Interviewer: What is the target, and where is its site?

Designer: It is a DUF1893 domain-containing protein from an Oscillospiraceae bacterium. The site spans helices and loops, mixing charged side chains with hydrophobic patches. All structures and binding outcomes here are computed, not measured.

Interviewer: The target sequence is: MSVNLTKAREILAGGGFTFAAFNGETALTDDRRGVKPLLDILDRGETLRGFSAADKVVGKAAAFLYVLLDVNEIYADVISGHALSVLEEHNVHAEYSVLTEAVKNRAGTGFCPMETAVLGENVPESALEKIRAEIIELSRNKN

The starting binder, a nanobody, is: QVQLVESGGGLVQPGRSLRLSCAASGYDISENRMAWYRQAPGKQRELVASISSRGFTSYADSVKGRFTISRDNGKNTVYLQMNSLKPEDTAVYYCNVGVGRYWGQGTQVTVSS

Structure prediction before any mutation:
């Protein structure tokens, strides 16, 4: 495990964060669940090039976003097999504590809606379109 | 000011090849993900191929094995080699940098007998 990944994991563990990243100089943190931390970085036109990231839960959607953000490597407390396949296919080194088949919804009764939205996708840019569409759909259902 | 200029499009017969180029100015592509998209009349723009800053590639299923994306960071240019062209490949082809951040004006590719 690299020095930067070790630092990112310590930051993740030391706070109420869901996401932490470190590049040797700068630390990034976020406490929001799901893909919004990664999507916001991407929407600002920024990347994670040079960063090692530590994350609580990495599903297939997050994995595609990590690929698009050009992250050096990741650690996940929980990673889905779908996410691991995406990261391997795109040469992103991943370490994890728990491997699961898929990321489940909060009730545990089925897959997370975001996991379902990208399950059939194999190309990061196409998955991004599905992720953005799902974010809009989820916001419509909040009432 | 960022400009992306596509070139290399044209009219060709099925089975032939074309090579597209996208020259960037005002922006250093070496640290950025690059992509080619295409749009046929009446259809939505779709991803054709992408290449990471480190050279790792992805392809739409419809072009796998026929198209090759490459980059030359020294020339600040990205390429799309299109072999075994089919009428279904007829579209305007757009260069993209930064995962949707900047777009070129496009170059027409027409594949017809």
């Amino acid at each position: 495990m690299s020095v930067n990944l070790t630092k990112a994991r310590e930051i993740l563990a030391g706070g109420g964060f869901t996401f932490a990243a470190f590049n040797g100089e700068t630390a990034l943190t976020d406490d929001r669940r799901g893909v919004k931390p990664l999507l916001d970085i991407l929407d600002r036109g920024e990347t994670l090039r040079g960063f090692s990231a530590a994350d609580k839960v990495v599903g297939k959607a997050a994995a595609f976003l990590y690929v698009l953000l050009d992250v050096n490597e990741i650690y996940a407390d929980v990673i889905s097999g779908h996410a691991l396949s995406v990261l391997e296919e795109h040469n992103v080194h991943a370490e994890y504590s728990v491997l699961t088949e898929a990321v489940k919804n909060r009730a545990g009764t089925g897959f997370c809606p975001m996991e379902t939205a990208v399950l059939g996708e194999n190309v990061p840019e196409s998955a991004l379109e599905k992720i953005r569409a799902e974010i809009i759909e989820l916001s419509r259902n909040k009432n | 000011q960022v400009q992306l200029v596509e070139s290399g499009g044209g009219l060709v017969q099925p089975g032939r090849s074309l090579r597209l180029s996208c020259a960037a100015s005002g922006y250093d592509i070496s640290e950025n993900r690059m992509a080619w998209y295409r749009q046929a009349p009446g259809k939505q723009r779709e991803l054709v191929a992408s290449i990471s800053s480190r050279g790792f590639t992805s392809y739409a299923d419809s072009v796998k094995g026929r198209f090759t994306i490459s980059r030359d960071n020294g020339k600040n240019t990205v390429y799309l080699q299109m072999n075994s062209l089919k009428p279904e490949d007829t579209a305007v082809y757009y260069c993209n940098v930064g995962v949707g951040r900047y777009w070129g004006q496009g170059t027409q590719v027409t594949v017809s007998s």

Numbering sequentially along each chain, how do they meet?

Designer: In CDR1, Glu31 forms a salt bridge with target Arg49, while Arg33 pairs with target Glu125 and lies against Leu68. In CDR2, Ser50 and Ser53 hydrogen-bond to target Glu125 and Asp70 respectively, Arg54 engages target Asp70 and the Val71 backbone, and Phe56 rests on target Asn91. In CDR3, Val99 covers target Leu42 and Leu68, and Arg101 bonds to the target's Gly45 backbone. Framework Leu47 meets target Val123 and Glu125.

Interviewer: Each mutant is made from the best design so far, the incumbent, and compared with it. What does R54N+F56S+S58N do?

Designer: It is expected to hurt badly. Asn54 loses arginine's links to target Asp70 and Val71, and little Ser56 only grazes target Asn91. Binder Ser53 and Leu47 also let go of target Asp70 and Val123. Asn58 gains target Pro124, and binder Arg33 gains target Asp70 and the Val67 backbone, apparently too little to compensate.

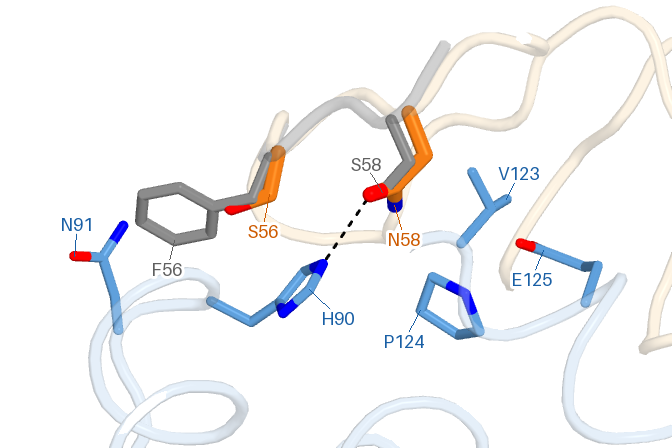
S58N and F56S near target His90, Asn91 and Pro124, with old side chains gray, new ones orange and target residues blue. Only one of the repeated predictions is pictured each time, with dashes for its possible hydrogen bonds; some don't hold up in repeat predictions, and the text doesn't count them.

Interviewer: And E31G+R54S+S58N?

Designer: By the model, this mutant is far less likely to bind. Gly31 holds target Arg49 only through its backbone, and binder positions 53 and 54 both release target Asp70. Those losses seem to outweigh the gains: Asn58 and Phe56 engage target His90, and binder Arg33 pairs with target Asp70.

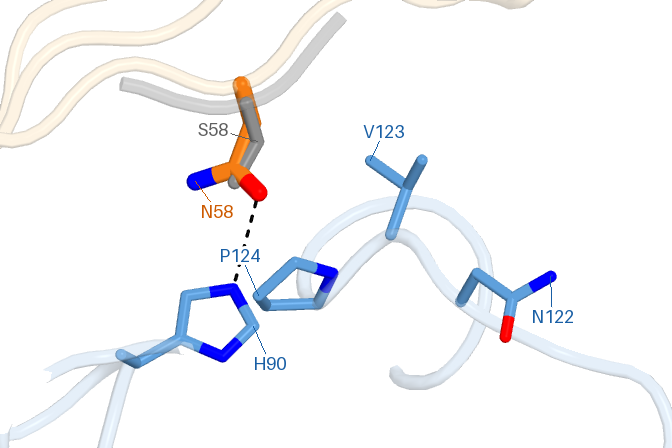
S58N beside target His90, Val123 and Pro124.

Interviewer: What about F56M+S58G+R101H?

Designer: These changes are expected to hurt. Flexible Met56 only brushes target Asn91, where the ring rested, and Gly58 offers almost no contact. His101 touches target Gly45 but lacks arginine's hydrogen bond, perhaps because it is shorter.

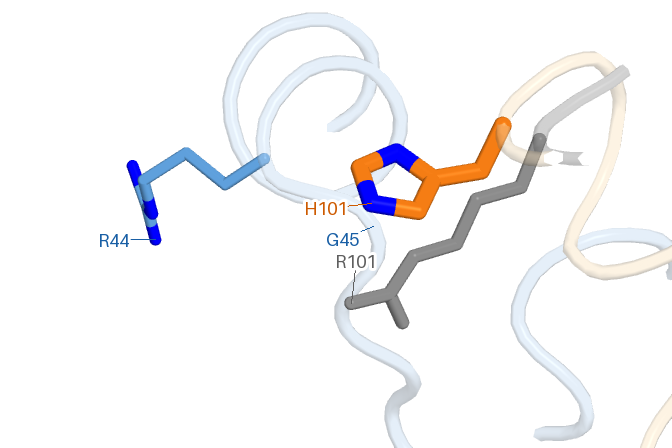
R101H beside target Arg44 and Gly45.

Interviewer: How does S50R+S53M+Y59R fare?

Designer: It is much less likely to bind, by the model, and cannot be placed reliably, so its contacts are unknown. Binder Tyr59 hardly touched the target, but the serines bonded to target Glu125 and Asp70. Long replacements may not fit where small hydroxyls did.

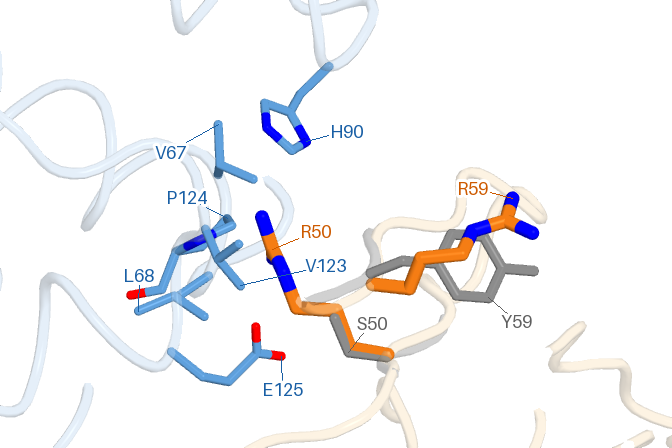
S50R and Y59R, overlaid on the incumbent's pose, near target Leu68, Val123 and Glu125.

Interviewer: And E31D+V99W+R101D?

Designer: The set is expected to hurt greatly, and no dependable pose emerges. Tryptophan may crowd target Leu42 and Leu68, where valine sat, while the short aspartates may fail to keep the links to target Arg49 and Gly45.

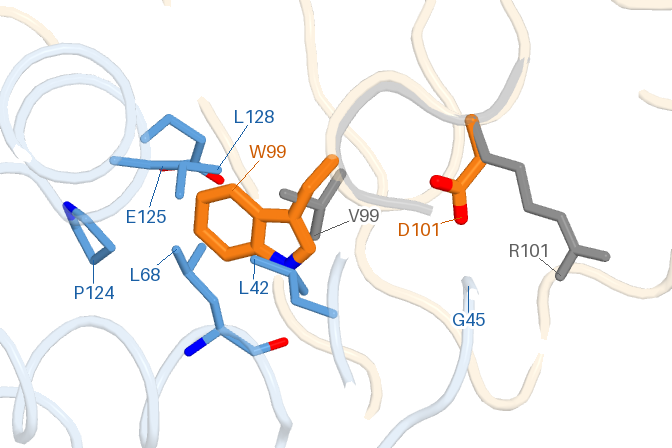
V99W and R101D, overlaid on the incumbent's pose, near target Leu42, Gly45 and Leu68.

Interviewer: What happens with S50D+R54I+Y59I?

Designer: The model finds it far less likely to bind and leaves its position uncertain. Asp50 would put a negative charge beside target Glu125, and Ile54 cannot form a salt bridge with target Asp70. Either could contribute.

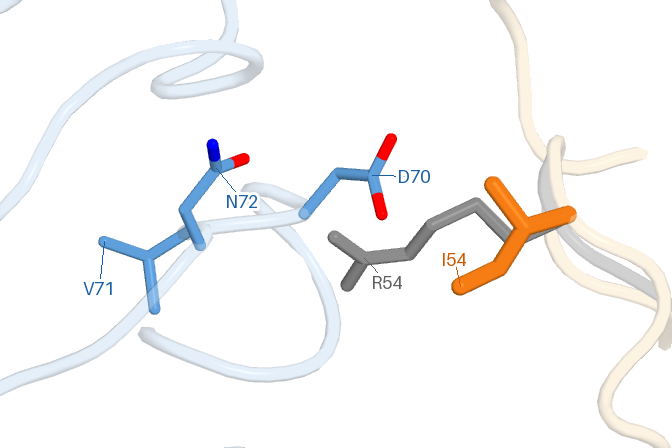
R54I, overlaid on the incumbent's pose, near target Asp70, Val71 and Asn72.

Interviewer: And S50K+R54Y+Y59R?

Designer: This is also expected to hurt badly, with no trustworthy placement. Lysine could in principle pair with target Glu125, but may be too long for serine's place. Tyr54 removes the charge that faced target Asp70.

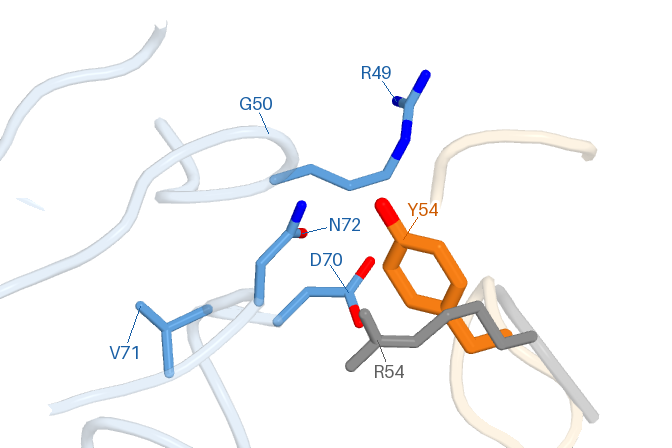
R54Y, overlaid on the incumbent's pose, near target Arg49, Asp70 and Val71.

Interviewer: What of S50T+S53D+R54T?

Designer: Binding is much less likely, by the model, and the pose is unresolved. Target Asp70 would face an acid in place of binder Ser53 while losing its arginine partner, which suggests repulsion. The milder change to Thr50 cannot be judged separately.

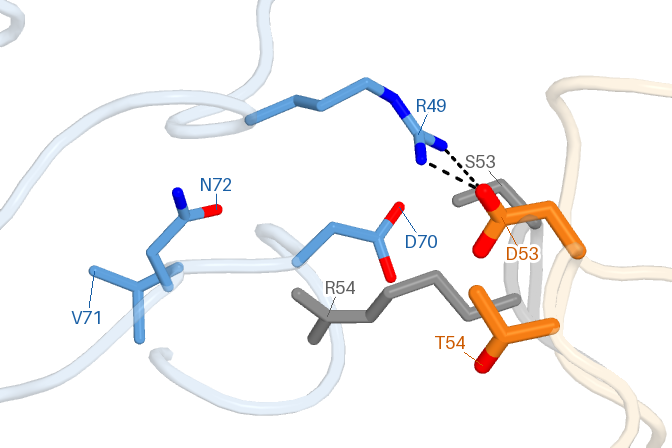
S53D and R54T near target Arg49, Asp70 and Asn72.

Interviewer: How about S50N+R54K+S58L?

Designer: It is expected to hurt severely, again without a reliable pose, so the start remains the incumbent. Lys54 keeps the positive charge, but that does not rescue this combination. Asn50 may disturb the bond to target Glu125, or Leu58 may crowd a spot serine only skimmed.

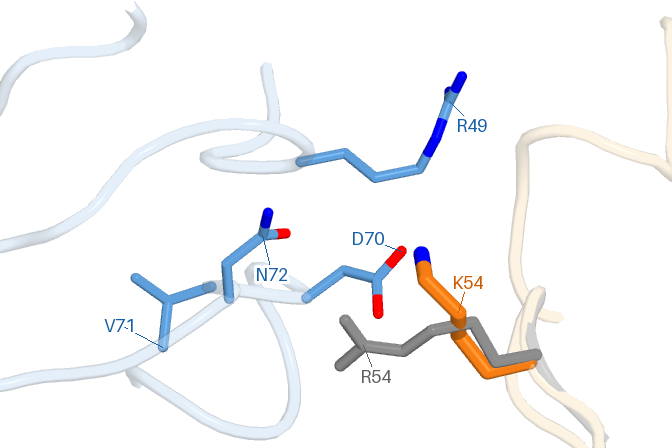
R54K, overlaid on the incumbent's pose, near target Asp70, Val71 and Asn72.

Interviewer: And N32E+R54H?

Designer: This mutant is more likely to bind, by the model, and becomes the incumbent. The contacts do not explain why. His54 gives up the salt bridge to target Asp70 and the bond to Val71, while Glu32 only grazes target Arg49, where asparagine had no stable contact. Attraction between those opposite charges is one possibility.

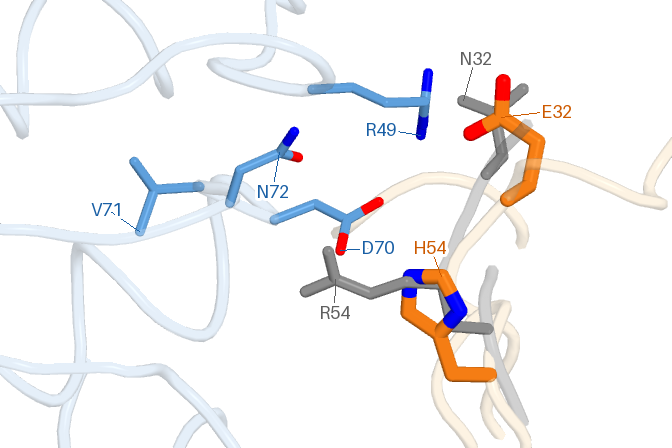
R54H and N32E near target Arg49, Asp70 and Val71.

Interviewer: What does E31W+H54R+S58D do?

Designer: It is expected to help, and all three changes carry forward. Arg54 restores the salt bridge with target Asp70. Asp58 hydrogen-bonds to target His90 and nestles against it and Pro124, which serine scarcely reached. Trp31 gives up the salt bridge to target Arg49 but keeps the packing and backbone hydrogen bond, and aromatic rings generally sit well against arginine. No single change can take the credit.

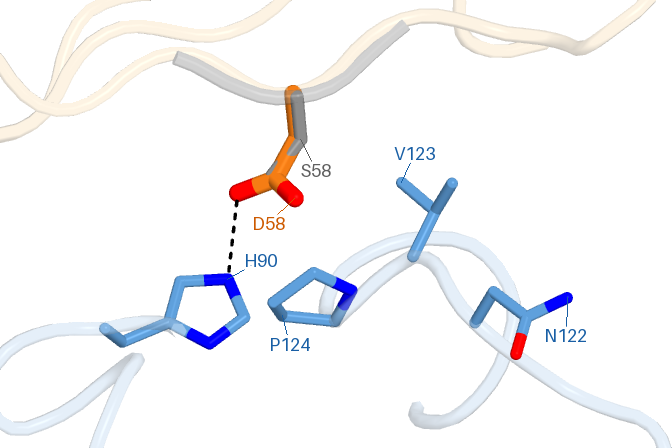
S58D beside target His90, Val123 and Pro124.

Interviewer: And W31K+D58H?

Designer: By the model, it is far less likely to bind. The contacts offer little explanation: Lys31 keeps those with target Arg49, and His58 keeps target His90 and Pro124 while adding Val123. Lysine's positive charge beside the target arginine may be unfavorable, as may losing the acid at binder position 58.

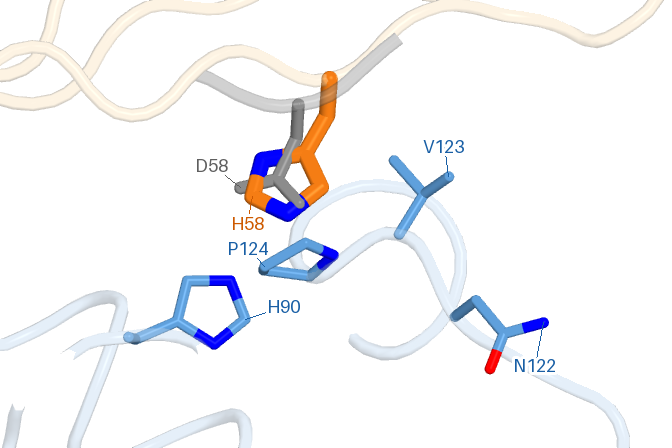
D58H beside target His90, Val123 and Pro124.

Interviewer: How does S50R+S53R do?

Designer: The pair is expected to hurt greatly, and the model cannot settle on a pose. Arginines would complement target Glu125 and Asp70 in charge, so the serines probably suit these spots because they can hydrogen-bond in little space.

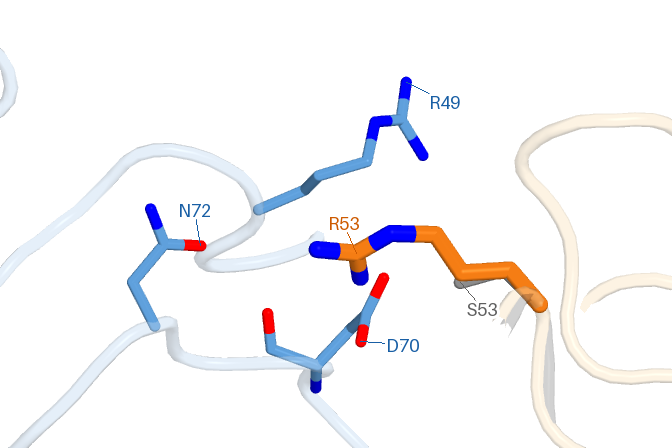
S53R, overlaid on the incumbent's pose, near target Arg49, Asp70 and Asn72.

Interviewer: What about M34V+F56I+R101K?

Designer: The model makes this mutant more likely to bind, and it takes over as incumbent. Ile56 leans on target His90, whereas phenylalanine lay on Asn91. Lys101 keeps the bond to the target's Gly45 backbone and adds packing there, and binder Arg54 regains the target's Val71 backbone. Val34, like methionine, has no lasting target contact, so any effect is presumably indirect.

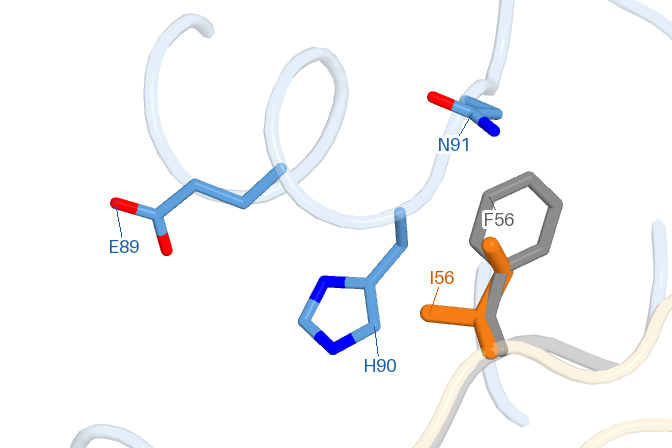
F56I beside target Glu89, His90 and Asn91.

Interviewer: And R33Y+I56R+D58V?

Designer: These are expected to hurt badly, leaving no credible pose. Tyr33 cannot reproduce the salt bridge with target Glu125, and Val58's side chain cannot hydrogen-bond to target His90. Arg56 puts a long, charged chain where isoleucine packed. Any of them might be responsible.

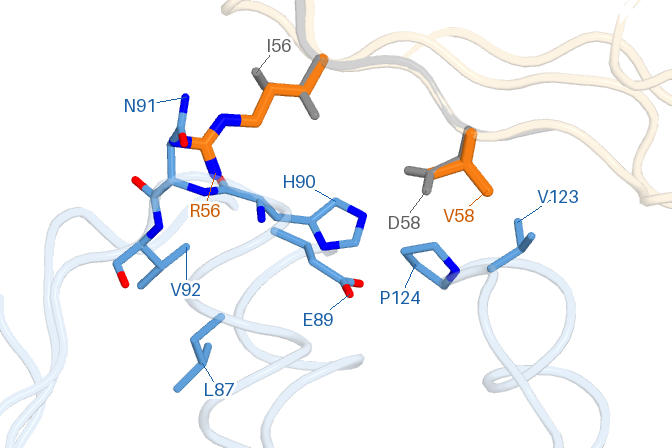
D58V and I56R, overlaid on the incumbent's pose, near target His90, Asn91 and Pro124.

Interviewer: Which design is best overall?

Designer: The one carrying E31W+N32E+M34V+F56I+S58D+R101K. By the model, it is far more likely to bind than the start, and its interface is confidently predicted. Its sequence is: QVQLVESGGGLVQPGRSLRLSCAASGYDISWERVAWYRQAPGKQRELVASISSRGITDYADSVKGRFTISRDNGKNTVYLQMNSLKPEDTAVYYCNVGVGKYWGQGTQVTVSS

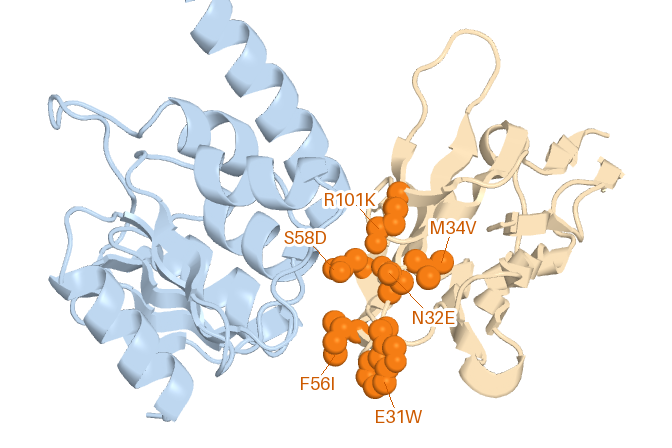
The whole final complex, with the target pale blue, the binder pale orange and side chains that differ from the start as orange spheres.

Interviewer: So what does this target want from a binder?

Designer: The predictions favor an arginine and a serine at each of two target acids: binder Arg33 and Ser50 at Glu125, and binder Arg54 and Ser53 at Asp70. Arg54 is not indispensable, since histidine appears there in one improved mutant.

Around these, they favor Trp31 against target Arg49, compact hydrophobic Ile56 and acidic Asp58 at target His90, and a long hydrogen-bond donor, Lys101, at target Gly45. Modestly sized Val99 covers target Leu42 and Leu68, while framework Tyr37 and Leu47 rest against target Glu125.

They argue most consistently against replacing binder Ser50 and Ser53 with larger side chains, even ones of complementary charge. More tentatively, because the changes come in groups, they disfavor removing binder Arg33 or Asp58, adding bulk at binder position 99, or placing a positive charge beside target Arg49.